Student: The target is the UPF0336 protein OG216_41295.

Target sequence: MALNPRCVGTKYPPAHPYPVESETIRRFAEAVGDPAPVYTDPEAARALGHPAVLAPPTFSFVVVARAMHEVFDYEEIGFDPTYIVHGNQRFDYTRPIQAGDRLVTTVEITGARTLRGRDVLSLRADLADSDGGHVVTTHMTFVAMNAVNAVNASPTNAVEGGGSDGDRR

Starting minibinder: MPPRRRRPAVVNIEDGEVTRIDILDSEIDGDRVTVTFEYEGETYTVRFTYEGDENGIEIEIDAEDQPYPYNIAFFVFPAD

All structures and binding effects here are predictions, and experiments might show otherwise.

What happens with Arg4→Lys + Ile59→Met? Binder Arg4 has no lasting contact, while Ile59 pairs its backbone with target Gln89.

Tutor: Predicted binding is essentially unchanged, so the starting design remains the parent sequence, on which new edits are made. Met59 rests against Gln89, but the backbone hydrogen bond disappears, perhaps an even trade.

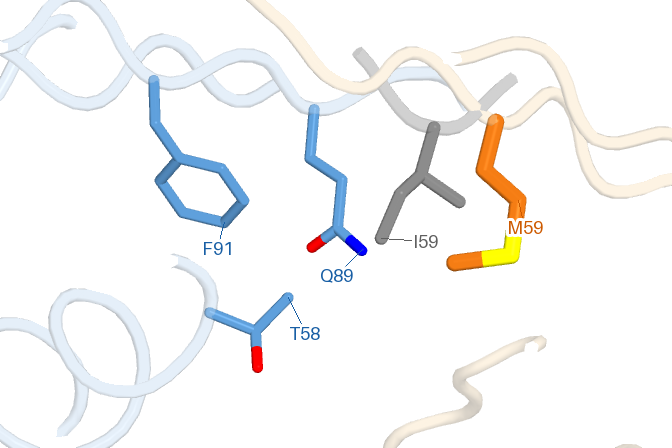
Binder Ile59→Met near target Gln89 and Phe91, with the old side chain gray, the new one orange and target residues blue. In every panel, a dashed line is a polar contact in that particular model; the text counts only contacts that most of the models share.

Student: What about Gly16→Phe + Ala73→Asn? The binder's loop glycine grazes target Thr24 and Val62, and its strand alanine touches target Phe61.

Tutor: This is a large predicted gain, and both edits enter the parent sequence. Phe16 nestles against target Tyr18, Val63 and Arg66. Asn73 keeps the Phe61 contact and adds a hydrogen bond to target Gln89. The ring probably covers surface that glycine leaves bare, while the amide finds a polar partner, though their shares can't be separated.

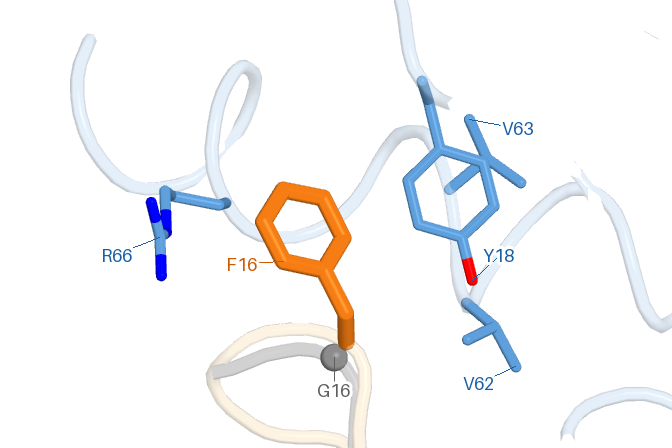
Binder Gly16→Phe with target Tyr18, Val62, Val63 and Arg66.

Student: And Ile57→Ala + Tyr68→Phe? Binder Ile57 lies against target Pro57 and Phe91. Loop residue Tyr68 contacts target Ile84, Val85 and His86, hydrogen-bonding to the histidine's backbone.

Tutor: Predicted binding is weaker, so neither is kept. Ala57 retains its backbone bond to Phe91 but loses the side-chain packing. Phe68, lacking the hydroxyl, lets go of His86, and the salt bridge from binder Asp65 to target Arg118 also goes. Either edit could be responsible.

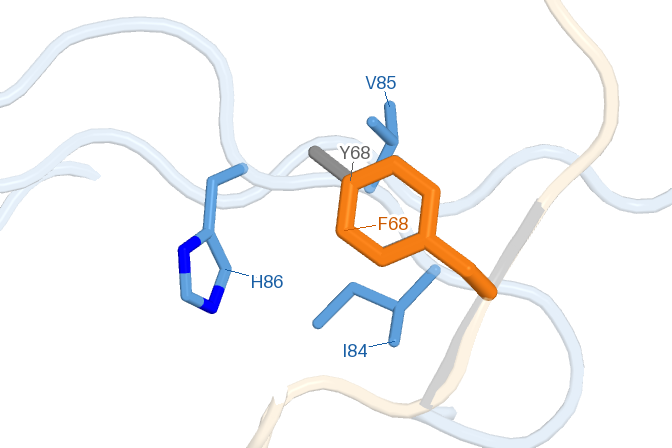
Binder Tyr68→Phe beside target Ile84, Val85 and His86.

Student: How does Phe16→Arg + Tyr68→Glu fare? The first ring sits on target Tyr18, Val63 and Arg66, the second on target Val85 and His86.

Tutor: It brings a large predicted loss and is dropped. The binder can't be placed reliably, so its new contacts are unknown. Charged groups are plausibly poor substitutes for packed rings, and Arg16 might repel target Arg66.

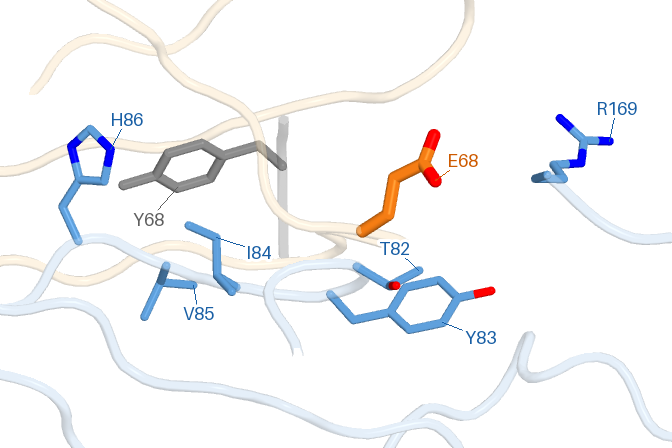
Binder Tyr68→Glu, overlaid on the parent's pose near target Ile84, Val85 and His86.

Student: The next round is Tyr70→Leu + Ile72→Leu. Binder Tyr70 reaches from a loop to target His69, Phe72, Pro81 and Ile84, whereas binder Ile72 only brushes target His86.

Tutor: The pair is computed to be strongly unfavorable, and the parent sequence stands. No dependable complex emerges. Leucine is hydrophobic too, but may be too short to span the patch that tyrosine covers.

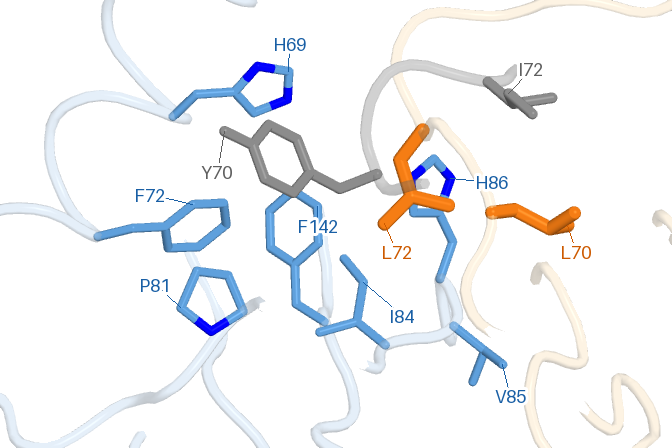
Binder Tyr70→Leu + Ile72→Leu, overlaid on the parent's pose near target His69, Phe72 and His86.

Student: What of Ile13→Val + Arg20→Gln? On the binder's strands, Ile13 meets target Phe61 and Val62, and Arg20 meets target Ala31.

Tutor: The prediction is about level, so the parent sequence stays. Both replacements keep those contacts. Apparently a smaller branched side chain suffices at 13, and touching Ala31 needs no positive charge.

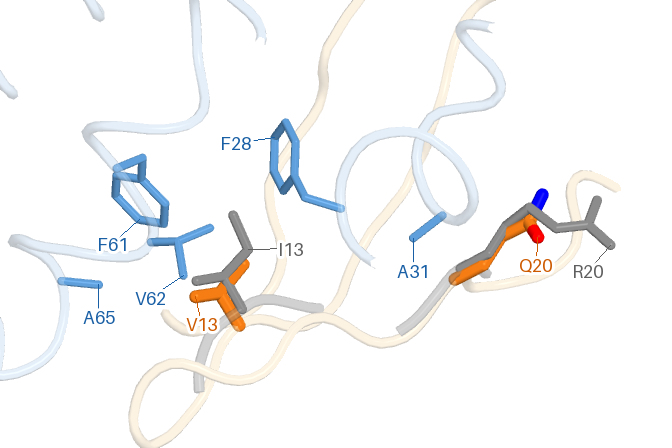
Binder Ile13→Val + Arg20→Gln with target Ala31, Phe61 and Val62.

Student: And Arg7→Lys + Asp65→Phe? Binder Arg7 hydrogen-bonds to the backbone of target Gly33, and Asp65 forms a salt bridge with target Arg118.

Tutor: Predicted binding is much weaker, and the edits are set aside. The binding arrangement is uncertain, but phenylalanine cannot supply the negative charge that suits Arg118, and the shorter lysine might not reach Gly33.

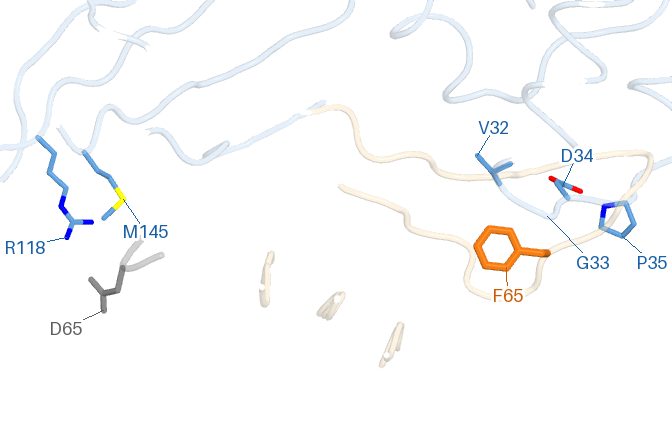
Binder Asp65→Phe, overlaid on the parent's pose with target Arg118 and Met145.

Student: What does Val11→Asp + Glu42→Arg do? Both are binder strand positions. Val11 leans on target Ala31, while Glu42 has no regular partner on the target.

Tutor: A large predicted loss rules the pair out. With no trustworthy complex to inspect, the likeliest explanation is the cost of burying aspartate's charge against a nonpolar part of a target helix. An effect of Arg42 on the binder's fold is also possible.

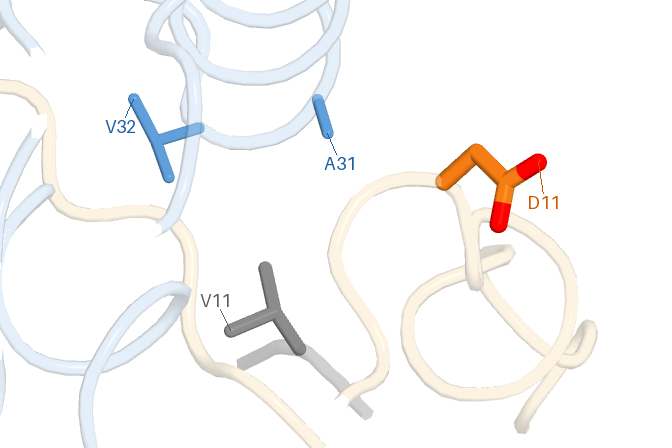
Binder Val11→Asp, overlaid on the parent's pose beside target Ala31 and Val32.

Student: How about Ile72→Leu + Phe77→Val? Binder Ile72 skims target His86, and Phe77, further along the same strand, contacts target Val32 and Asp34.

Tutor: This is computed to be favorable, and both edits join the parent sequence. Each new residue keeps the old one's partners. Elsewhere, binder Val11 gains target Val32, while binder Pro67 loses target Tyr83 and Ile84, and binder Tyr68 loses its backbone bond to Ile84. These shifts don't readily explain the gain. Leu72 being acceptable here does suggest that Tyr70→Leu drove the earlier loss.

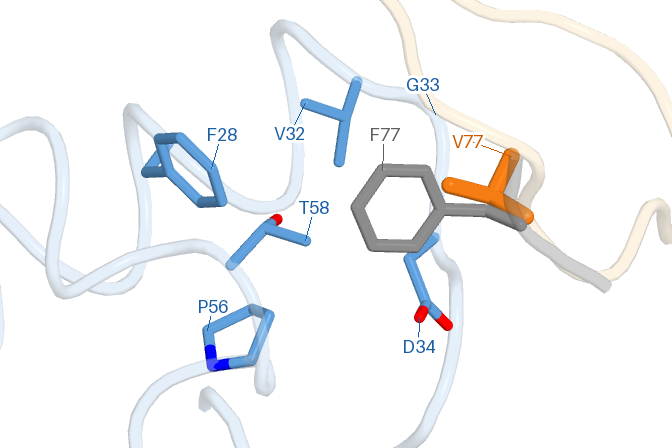
Binder Phe77→Val near target Val32 and Asp34.

Student: Then Phe74→Ala + Phe75→Ala? On that strand, Phe74 makes no sustained target contact, and Phe75 presses against target Val32 and Thr58.

Tutor: Predicted binding is far weaker, so both rings stay. The variant has no clear placement. Ala75 probably leaves a hollow at the interface, and Phe74 may support the binder's own core.

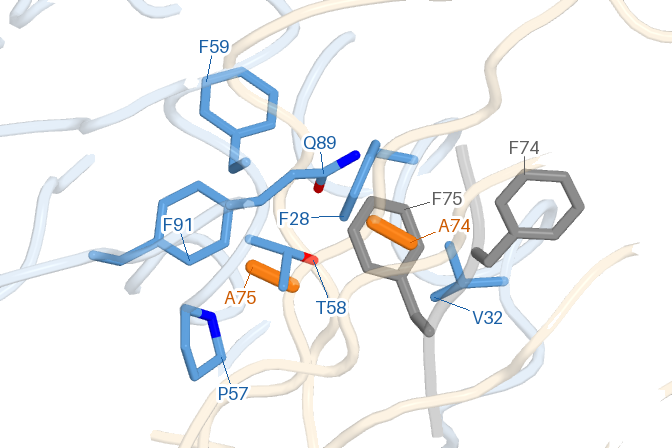
Binder Phe74→Ala + Phe75→Ala, overlaid on the parent's pose near target Phe28, Val32 and Thr58.

Student: What follows from Asp15→Trp + Phe16→Val? In this binder loop, Asp15 makes a salt bridge to target Arg66, and Phe16 covers target Tyr18, Val62, Val63 and Arg66.

Tutor: The result is a large predicted loss, and neither is retained. The new contacts can't be trusted, but tryptophan removes the charge pairing, and valine likely covers too little of the ring's site.

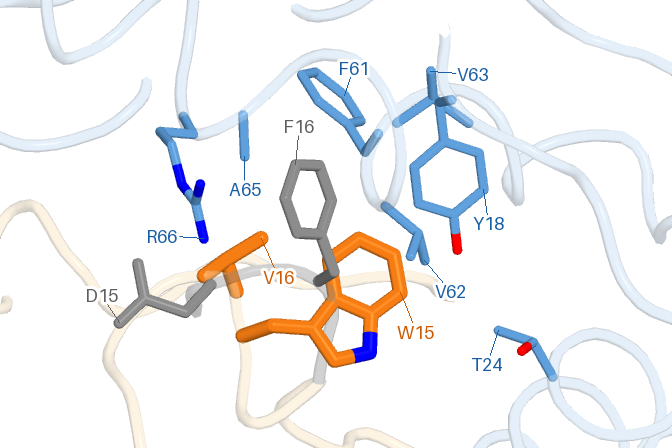
Binder Asp15→Trp + Phe16→Val, overlaid on the parent's pose by target Tyr18, Val62 and Arg66.

Student: And Tyr70→Phe + Phe75→Asn? Binder Tyr70 lies against target His69, Phe72 and Ile84, and Phe75 against target Val32 and Thr58.

Tutor: That round is computed to be very unfavorable, leaving the parent sequence intact. No convincing complex forms. A polar amide in a largely nonpolar site is a likely cause, consistent with the round containing Ala75, although losing tyrosine's hydroxyl could contribute.

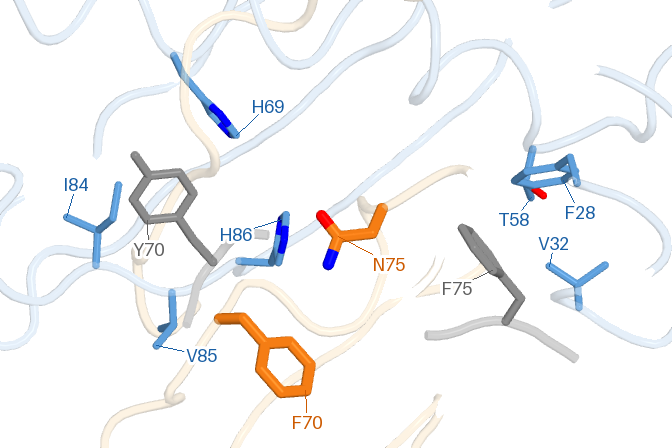
Binder Tyr70→Phe + Phe75→Asn, overlaid on the parent's pose with target Val32, Thr58, His69 and Ile84.

Student: What about Ile59→Ala + Glu64→Arg? Binder Ile59 bonds through its backbone to target Asn88 and Gln89, and loop residue Glu64 just reaches target Met145.

Tutor: Both are discarded after a large predicted loss, with the geometry unresolved. Alanine favors strands less than isoleucine and lacks the bulk of the methionine tolerated earlier, so strand pairing may suffer. The charge reversal at 64 could matter too.

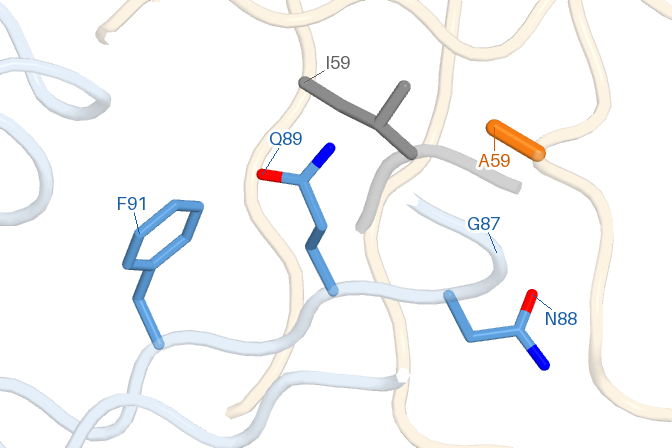
Binder Ile59→Ala beside target Asn88, Gln89 and Phe91.

Student: How does Val18→Ser + Asn55→Ile turn out? Binder Val18 touches target Phe28 and Val62, and loop residue Asn55 shares a backbone hydrogen bond with target Tyr93.

Tutor: Much weaker predicted binding leaves the parent sequence as it is. The binder's position is uncertain. Serine presumably gives up hydrophobic packing, while the branched isoleucine may resist a loop shape that asparagine adopts easily.

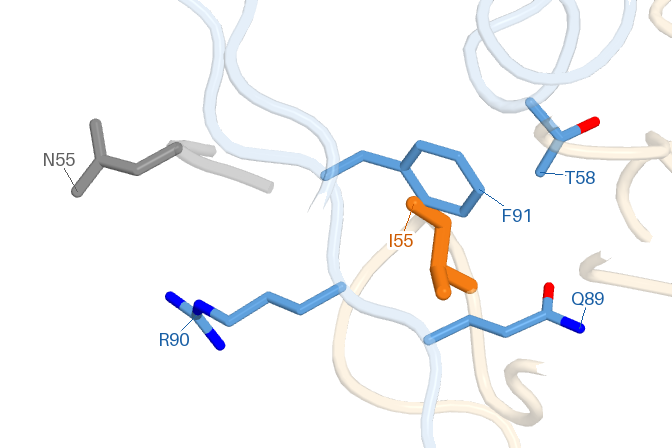
Binder Asn55→Ile, overlaid on the parent's pose near target Arg90 and Phe91.

Student: And Phe16→Gly + Tyr68→His? Binder Phe16 rests on target Tyr18, Val62, Val63 and Arg66. Tyr68 touches target Val85 and hydrogen-bonds to the backbone of target His86.

Tutor: It is a predicted loss, so neither carries forward. Gly16 makes no lasting contact, and neighboring Asp15 loses its salt bridge to Arg66. His68 keeps Val85 but not the hydrogen bond. Binder Tyr70 picks up packing with target His86 and Phe142, seemingly too little to compensate.

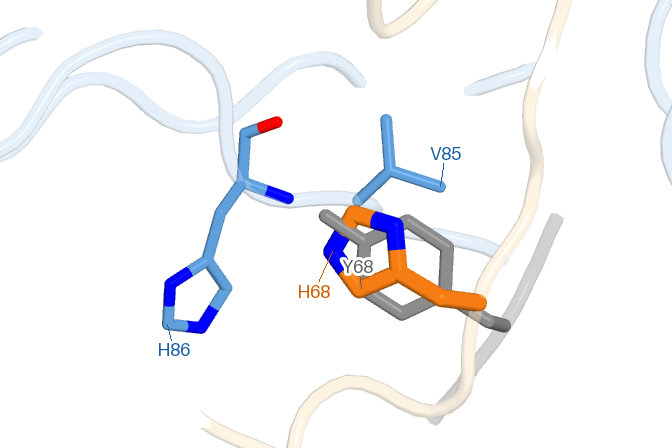
Binder Tyr68→His with target Val85 and His86.

Student: Which design comes out best overall?

Tutor: The one carrying Gly16→Phe + Ile72→Leu + Ala73→Asn + Phe77→Val, whose predicted binding is much stronger than the starting design's.

Its sequence: MPPRRRRPAVVNIEDFEVTRIDILDSEIDGDRVTVTFEYEGETYTVRFTYEGDENGIEIEIDAEDQPYPYNLNFFVVPAD

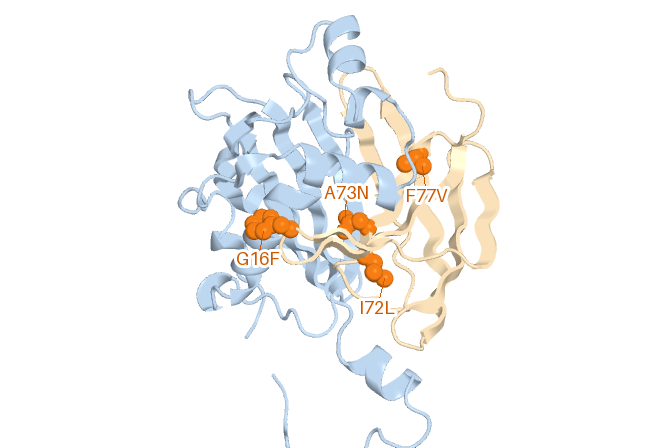
The whole final complex, with the target pale blue, the binder pale orange and side chains that differ from the start as orange spheres.

Student: So what does this target want from a binder?

Tutor: The predictions favor a binder strand, through Ile57, Ile59 and Ile61, that pairs with the target backbone from Gly87 to Phe91 and carries sizable nonpolar side chains. Against the target's helices, they favor hydrophobic residues at binder positions 11, 13 and 18, with aromatic rings at 16, 70 and 75. Valine appears sufficient at 13 and 77.

The favored polar contacts join binder Asp15 to target Arg66, binder Asp65 to target Arg118, binder Asn73 to target Gln89, and binder Tyr68 to the backbone of target His86.

Because the edits come in pairs, these individual preferences are inferences. Taken together, the predictions argue against shrinking the rings at 16, 68, 70 and 75, trimming the pairing strand to alanine, putting polar or charged groups on nonpolar patches, and removing the aspartates that face the target's arginines.